The target was a protein from a Verrucomicrobiota bacterium that contains the N-terminal domain of the co-chaperone DjlA. Its site combined a largely hydrophobic helical surface with two loops and a cluster of acidic side chains.

Target sequence: MNVTGFTAEQKQALLDLLIIGMYADHNLASAEDARVEQLLDTFQFASEYERDKFSDAAFTRASRQSGSPEAIRAYVGQVASHFPTREVRQRAYDILDGLLTSDGRVTSEESKLLSATKEIFQL

The binder began as this 75-residue miniprotein: NPPPLSEEEVIRAIRKIVQLEERLEELIKRFNEVLKELRENPDDDSEEYEVKLFQLKVEIYMVRRQIKRLKKKLQ

Structure prediction before any mutation:
């Protein structure tokens, strides 16, 4: 699976990055939740309880770390710091790209996430 | 199959769902208020409004996920 070899912290950061990018638009439709579920499926949790705890923690981090523009910029940097080498940054980007393009349709917001991730990771 | 919920556990779950649905309604109202402010006043504070909208959207989806799980447990 694409996430083989990622640490638990890198899996958390990958989900954090997805949430940061996908929940930035002003649409309250439920499409973003489907992408979160797709990523969580790749992590192969031992139970629904562990999966729910993992995902709730990510939403909690995003809520608590987004109190100001400065806070969210620091949060993005902290999340990105979990991918210290070009190799792992390329792998993380490829996972997001594959996830978002798998159904042959990429929304404007998904394209912005991919572009922003590429820039942050200096790919 | 997990054991059925006790009567006390069902009451607590229902009470929690009601609380979460009230919270959700408040969050959505606040989201729409902030969005209206942004659209009517596209000034220097737009970044602050965008961050607030992001935070509210994350909280809305977190609450939606919690409600869905609790309702599933009551089936």
């Amino acid at each position: 699976m694409n996430v083989t070899g990622f640490t638990a912290e890198q899996k958390q950061a990958l989900l954090d990055l997805l949430i940061i990018g996908m929940y930035a638009d002003h649409n309250l439709a439920s499409a973003e939740d489907a992408r979160v579920e797709q990523l969580l499926d790749t992590f192969q949790f031992a139970s629904e309880y562990e999966r729910d705890k993992f995902s709730d923690a990510a939403f909690t981090r995003a809520s608590r770390q987004s109190g100001s523009p400065e806070a969210i910029r620091a949060y993005v940097g902290q999340v990105a710091s979990h991918f210290p080498t070009r190799e792992v940054r390329q792998r993380a980007y490829d996972i997001l790209d594959g996830l978002l393009t798998s159904d042959g349709r990429v929304t404007s917001e998904e394209s912005k996430l991919l572009s922003a991730t590429k820039e942050i990771f200096q790919l | 199959n997990p054991p059925p919920l006790s009567e006390e556990e069902v009451i607590r779950a229902i009470r929690k769902i009601v609380q979460l649905e009230e919270r959700l309604e408040e969050l959505i109202k606040r989201f729409n208020e902030v969005l209206k402010e942004l659209r009517e006043n596209p000034d220097d504070d737009s970044e602050e409004y965008e961050v607030k909208l992001f935070q509210l959207k994350v909280e809305i989806y977190m609450v939606r996920r919690q409600i869905k799980r609790l309702k599933k447990k009551l089936q």

The binder's second helix lay across target Y23, F59 and A62, with its basic residues facing target D33, E37, D52 and D56. Both binder helices met the target loop carrying H26 and L28. All structures and binding outcomes here were computed from models, and none was measured. Substitutions were made in the binder, each time in the parent sequence, meaning the best design up to that point.

Variant 1 was E50D+L53T+E59L+R65K. E50 and L53 had met target H26, E59 had hydrogen-bonded to target S63, and R65 had engaged target D33, E37, S55 and F59. Predicted binding was essentially unchanged, and the parent sequence was kept. The H26 contacts survived, but L59 lost the hydrogen bond and K65 retained only the salt bridge to E37, suggesting some slack in these polar interactions.

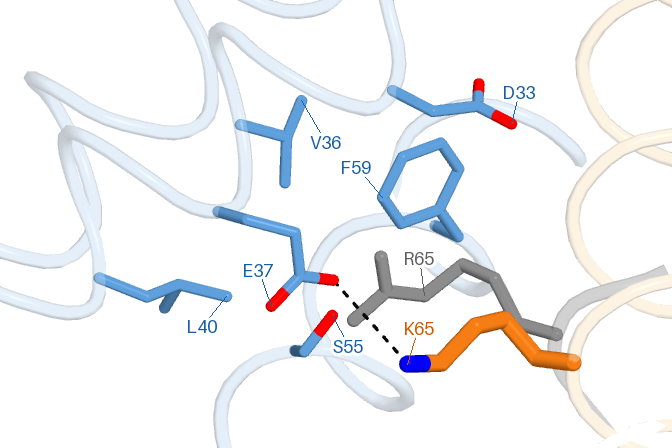
R65K beside target D33, E37, S55 and F59, with the old side chain in gray, the new one in orange and target residues in blue. In every panel, a dashed line is a polar contact in that particular model; the text goes by what most predictions agree on, which may be fewer bonds.

In variant 2, L38R+E47D+R64K+R69L, L38 had grazed target H26, R64 had bonded to the backbone of target L28, and salt bridges had joined E47 to target R73 and R69 to target D52 and D56. It was predicted to bind far worse. R38 gained a hydrogen bond to H26, but the backbone bond and those salt bridges disappeared. Leucine, which offers carboxylates no partner, probably contributed to the loss.

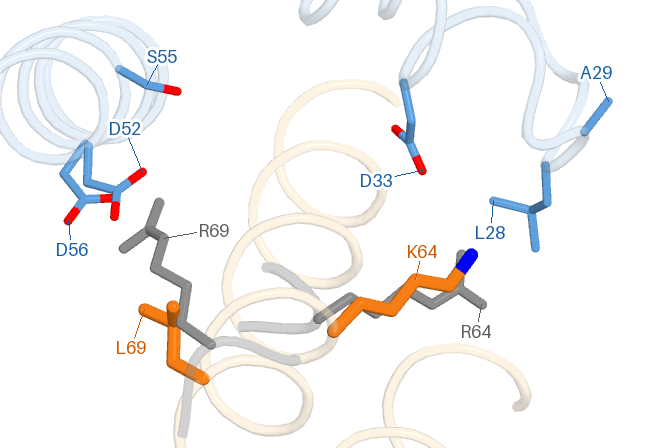
R69L and R64K with target L28, D33, D52 and D56.

Variant 3, E50Y+V58M, replaced a hydrogen-bond partner of target H26 and a valine seated among target Y23, F59, A62 and S63. The prediction hardly moved. Y50 lay against Y23 and H26, while M58 traded Y23 for target I19 and M22. The hydrophobic patch apparently had room for a longer, flexible side chain.

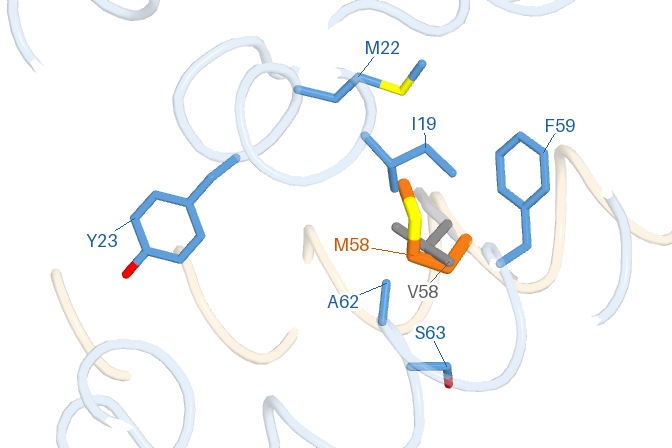
V58M among target I19, M22, Y23, F59 and A62.

F54Q+M62V made variant 4. F54 had nestled among target I20, Y23, A62, S66 and I72, and M62 had rested on target F59. The pair was predicted to bind worse. V62 still reached F59, but Q54 kept only Y23 of its old neighbors and bonded to the backbone of target G67. A polar amide was probably a poor replacement for a ring in such nonpolar surroundings.

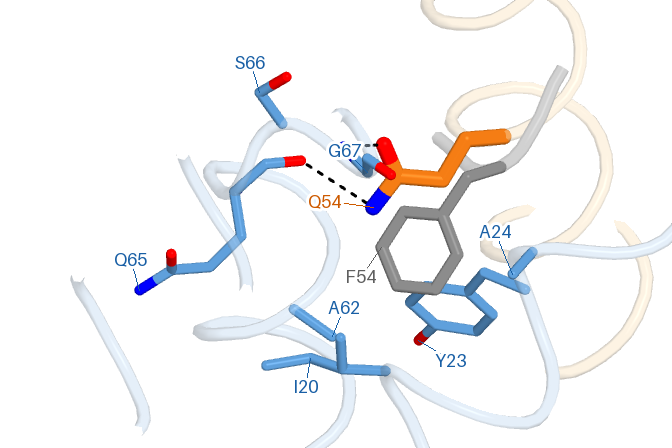
F54Q with target I20, Y23, A62, S66 and G67.

Variant 5 carried F31M+L38P+L53S+K57L. The first three positions had bordered target H26. K57 had lain against target Y23 and L28, bonded to the backbone of target D25 and N27, and formed salt bridges with target D25 and E32. Modelled binding was far worse. L57 made only nonpolar contacts, and the hold on H26 largely vanished. Loss of the lysine's network was a likely cause, although proline may also have disturbed the first helix.

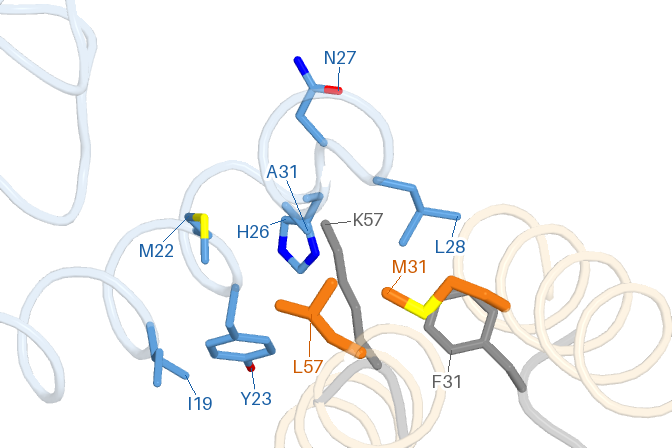
K57L and F31M near target Y23, H26, N27 and L28.

Variant 6, F31H+V51L+F54V+M62H, altered F54 in its hydrophobic pocket along with residues touching target H26 and L28 (F31), S68 and P69 (V51), and F59 (M62). It was predicted to bind much worse. Both histidines preserved the old contacts, L51 shifted to target S66, and V54 scarcely reached the target. Valine seemed too short to fill the space left by the ring.

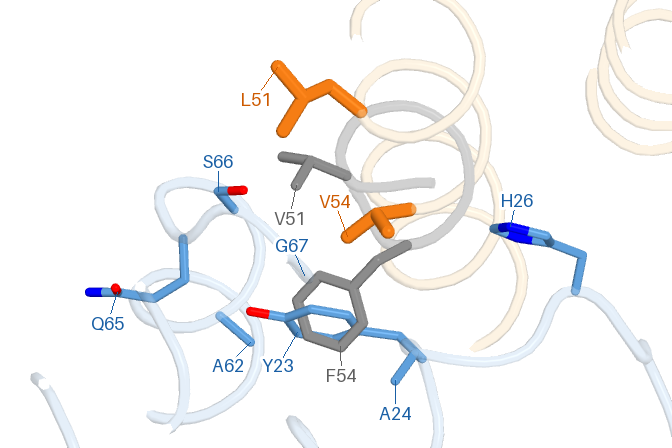
F54V and V51L with target Y23, A62, S66 and G67.

Variant 7 was E48Q+Y61G. Binder E48 had touched target P69 close to the like charge of target E70. Y61 had lain against target Y23, D33 and the L28–S30 stretch, hydrogen-bonding to the backbone of that stretch. This variant was predicted to bind better and became the parent sequence. Q48 still touched P69, G61 made almost no contact, and binder K68 gained a salt bridge to D33. Relief of charge repulsion or of crowding at the loop could have outweighed the tyrosine's bonds, but the substitutions were not tested separately.

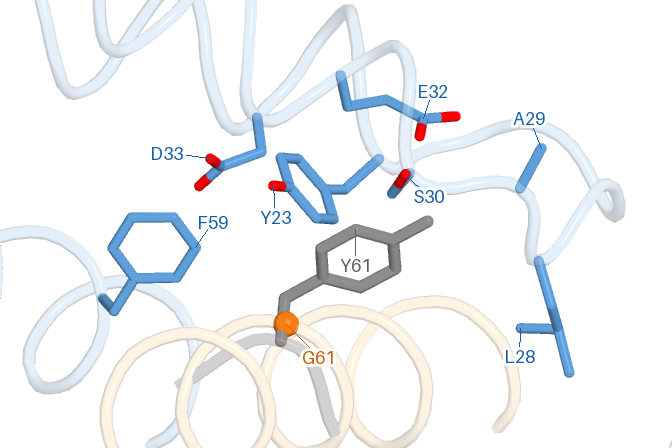
Y61G beside target Y23, L28, A29, S30 and D33.

In variant 8, F54L+E59S changed the pocket phenylalanine and the glutamate bonded to target S63. Predicted binding stayed level, so neither was carried forward. S59 kept the hydrogen bond, and L54 contacted target Y23 and I72. Leucine apparently reached far enough into the pocket to stand in for the ring.

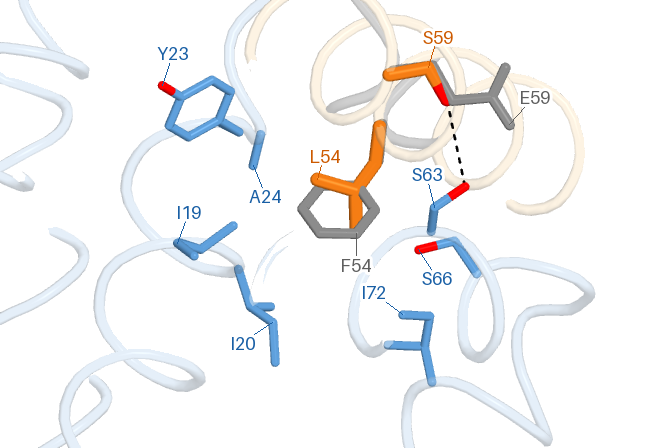
F54L and E59S with target I20, Y23, S63 and I72.

Variant 9 combined F31N+E47Q+K57Y+V58I. F31 and K57 had held the target's H26 loop, E47 had paired with target R73, and V58 had occupied the hydrophobic patch. The combination was predicted to bind worse. I58 kept its neighbors and added target I19, but Q47 lost the salt bridge, N31 made no lasting contact, and Y57 met only target Y23. Other loop contacts also lapsed, suggesting that this whole edge had loosened.

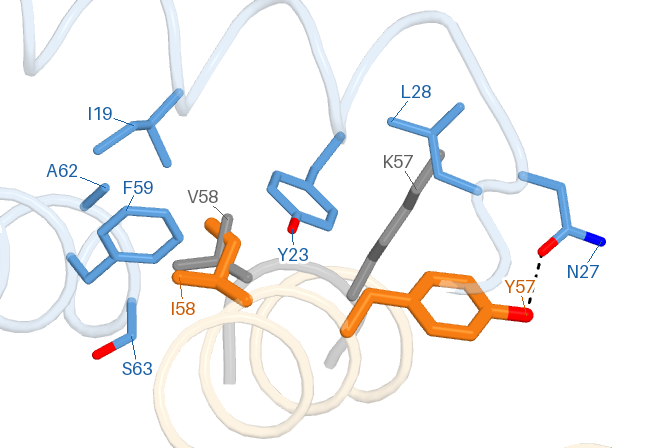
V58I and K57Y among target I19, Y23, L28 and F59.

Variant 10, F54V+V58A, shortened two neighbors that had shared target Y23 and A62. Far worse binding was predicted. V54 retained only Y23 and target S66, and A58 no longer reached target F59. The center of the interface was probably left underfilled.

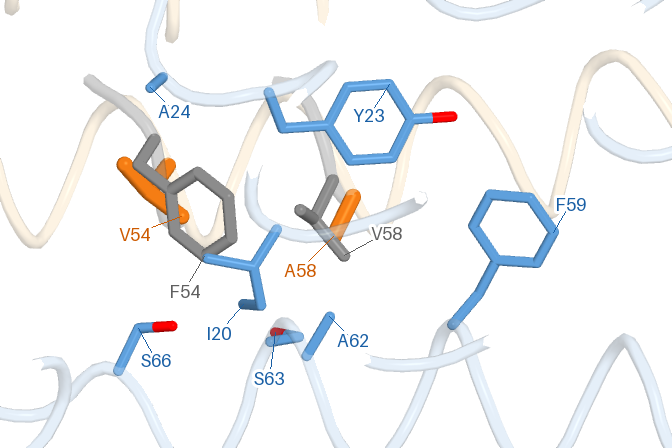
F54V and V58A with target I20, Y23, F59, A62 and S66.

K57V+E59L, variant 11, replaced the lysine paired with target D25 and E32 and the glutamate bonded to target S63. It was predicted to bind far worse. V57 touched target M22 and Y23 without polar bonds, and L59 had no stable partner. Since E59L had been tolerated in variant 1, the missing lysine was the likelier cause.

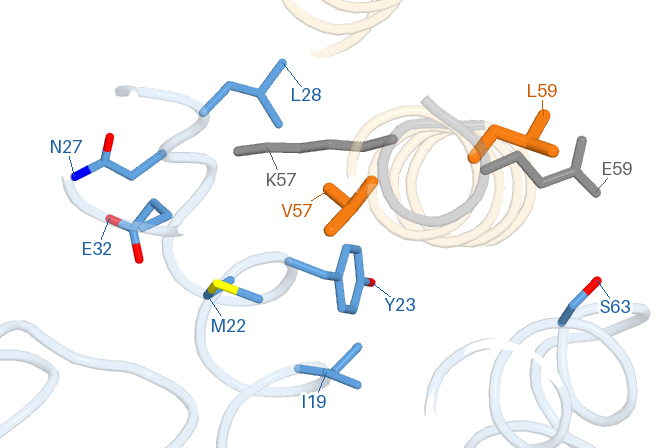
K57V and E59L near target M22, Y23, E32 and S63.

Variant 12 was E47D+V58L. E47 had touched target P69 and paired with target R73, while V58 had met target Y23, F59, A62 and S63. It was predicted to bind about as well as the parent sequence, which was retained. L58 kept the same partners, and the shorter D47 lost the salt bridge, which therefore appeared dispensable.

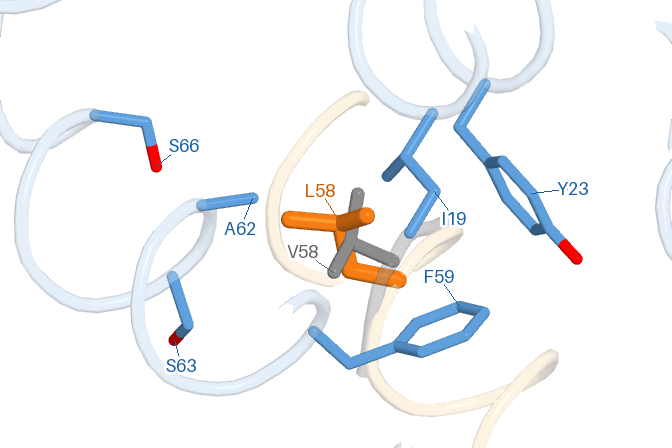
V58L among target Y23, F59, A62 and S63.

Variant 13, E47Y+G61L, changed the same glutamate and the glycine that had only brushed target Y23 and F59. Binding was predicted to be worse. Y47 kept target P69 without the salt bridge, and L61 settled against Y23 as binder V58 lost touch with it. Because the bridge had seemed expendable, bulk at position 61 was a plausible cause.

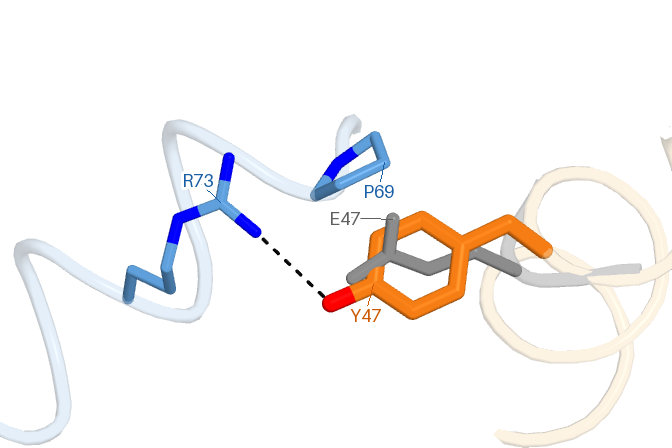
E47Y beside target P69 and R73.

Variant 14 introduced L38Y+V58L+M62H+R69Q. L38 had hardly reached target H26, V58 and M62 had shared target F59, and R69 had formed salt bridges with target D52 and D56. It was predicted to bind better, and all four substitutions entered the parent sequence. Y38 now lay against H26, L58 met target Y23 and A62, and H62 and Q69 both hydrogen-bonded to D56 while keeping F59 and D52, respectively. V58L had appeared neutral in variant 12, so the gain probably arose among the other three.

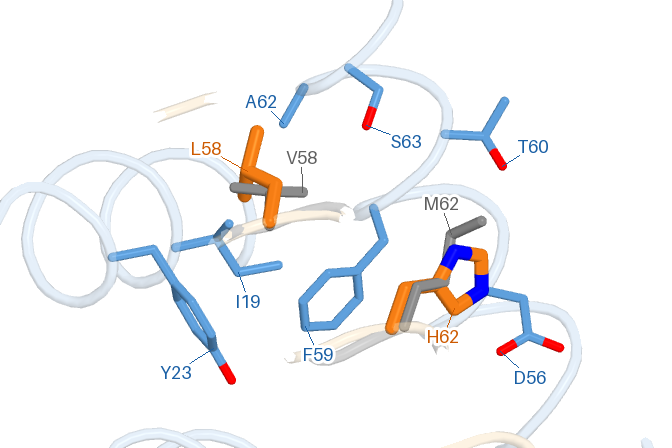
V58L and M62H with target Y23, D56, F59 and A62.

In variant 15, E50Y+K57A, both original residues had hydrogen-bonded to the target's D25–N27 segment. The prediction was for worse binding. Y50 met target A24 and H26, but A57 was nearly out of reach, and binder I28, L35 and Y38 lost their loop contacts. With E50Y tolerated in variant 3, this again pointed to the lysine as an anchor.

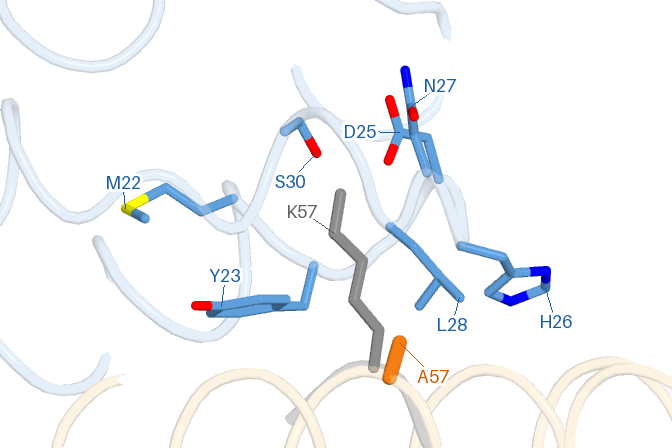
K57A near target Y23, D25, H26, N27 and L28.

Variant 16, F31Y+L58F, enlarged one residue resting on target H26 and L28 and another resting on target Y23 and A62. It was predicted to bind worse. Y31 added a bond to the H26 backbone and F58 added target I19 and S63, yet binder E47 and V51 lost contacts around target S68 and P69. The rigid ring at position 58 may have displaced that end of the helix.

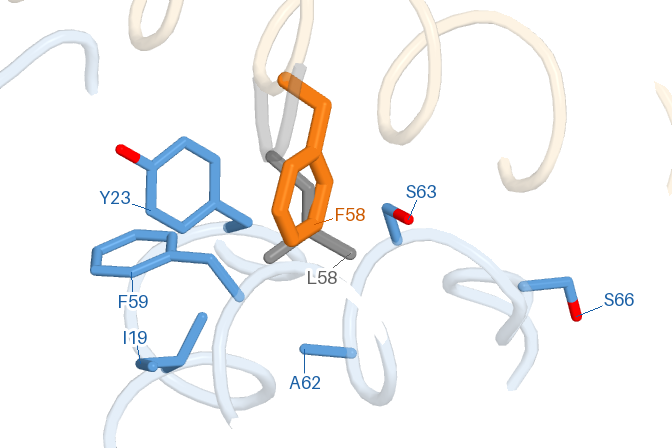
L58F among target I19, Y23, A62 and S63.

G61Y+Q69N formed variant 17, restoring tyrosine where glycine had made little contact and shortening the glutamine bonded to target D56. Computed binding was far worse. Y61 hydrogen-bonded to target E32 and the backbone of target L28, while N69 bonded to target D52 instead of D56. These contacts did not explain so large a loss, although it fitted a preference for little bulk at position 61.

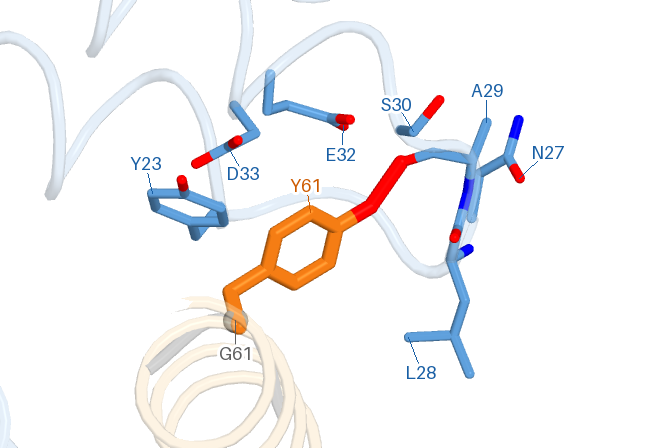
G61Y beside target Y23, L28, E32 and D33.

Variant 18 was F31Y+E47I+E50K+Q69M. F31 and E50 had met target H26, E47 had paired with target R73, and Q69 had bonded to target D56. It was predicted to bind much worse. Y31 gained a bond to the H26 backbone, but the other three lost their polar interactions, and binder K57 lost its bond to the backbone of target D25. Several modest losses may have added up.

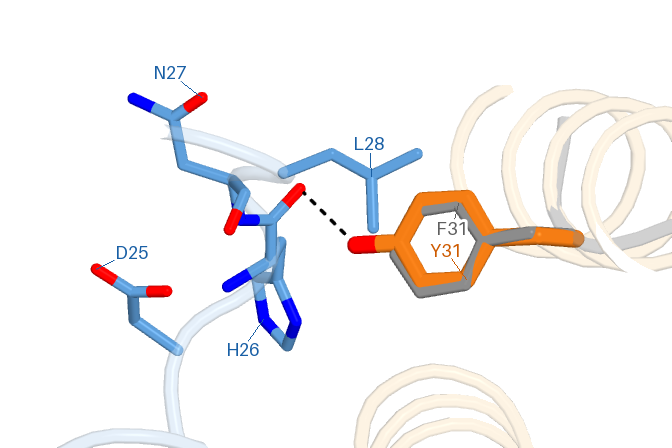
F31Y with target D25, H26, N27 and L28.

Variant 19 carried E47T+L58F+H62N+R65F. L58 had sat on the hydrophobic patch, while E47, H62 and R65 had engaged target R73, D56 and the D33/E37 pair, respectively. It was predicted to bind far worse, and no reliable arrangement of the complex emerged, so new contacts could not be assigned. Replacing arginine with a nonpolar ring beside acidic residues was one plausible contributor.

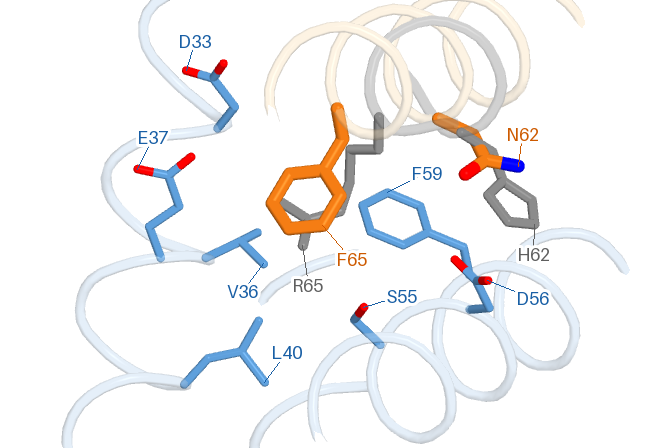
R65F and H62N with target D33, E37, D56 and F59.

The best design was variant 14, which carried L38Y+E48Q+V58L+Y61G+M62H+R69Q relative to the starting binder and was predicted to bind far better than it, with a confidently modelled interface.

Final sequence: NPPPLSEEEVIRAIRKIVQLEERLEELIKRFNEVLKEYRENPDDDSEQYEVKLFQLKLEIGHVRRQIKQLKKKLQ

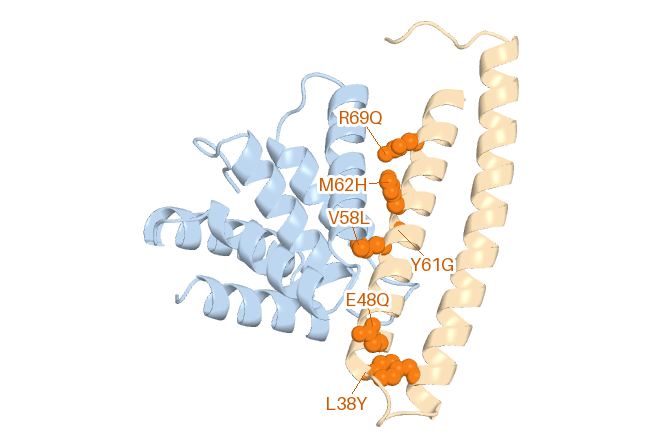
The final complex, with the target in pale blue, the binder in pale orange and side chains that differ from the start as orange spheres.

The predictions favored a hydrophobic center on the binder's second helix. Position 54 suited phenylalanine or leucine, reaching target Y23 and I72, and position 58 accepted valine, leucine or methionine. Beside them, K57 tied the binder to the target loop backbone and to target D25 and E32, and every variant lacking it was predicted to bind worse. Binder F31 and Y38 covered target H26, while glycine at 61, together with a neutral residue at 48, was preferred to the starting pair.

Toward the target's acidic cluster, the predictions favored hydrogen-bond donors and positive charges: H62 and Q69 facing target D56, and arginine or lysine at 65 facing target E37. Binder positions 47, 50 and 59 tolerated some change. The disfavored choices, all inferred from combined substitutions, were a short or polar side chain at 54, any of the tested replacements of K57, alanine or phenylalanine at 58, bulk at 61, and nonpolar residues at 65 or 69.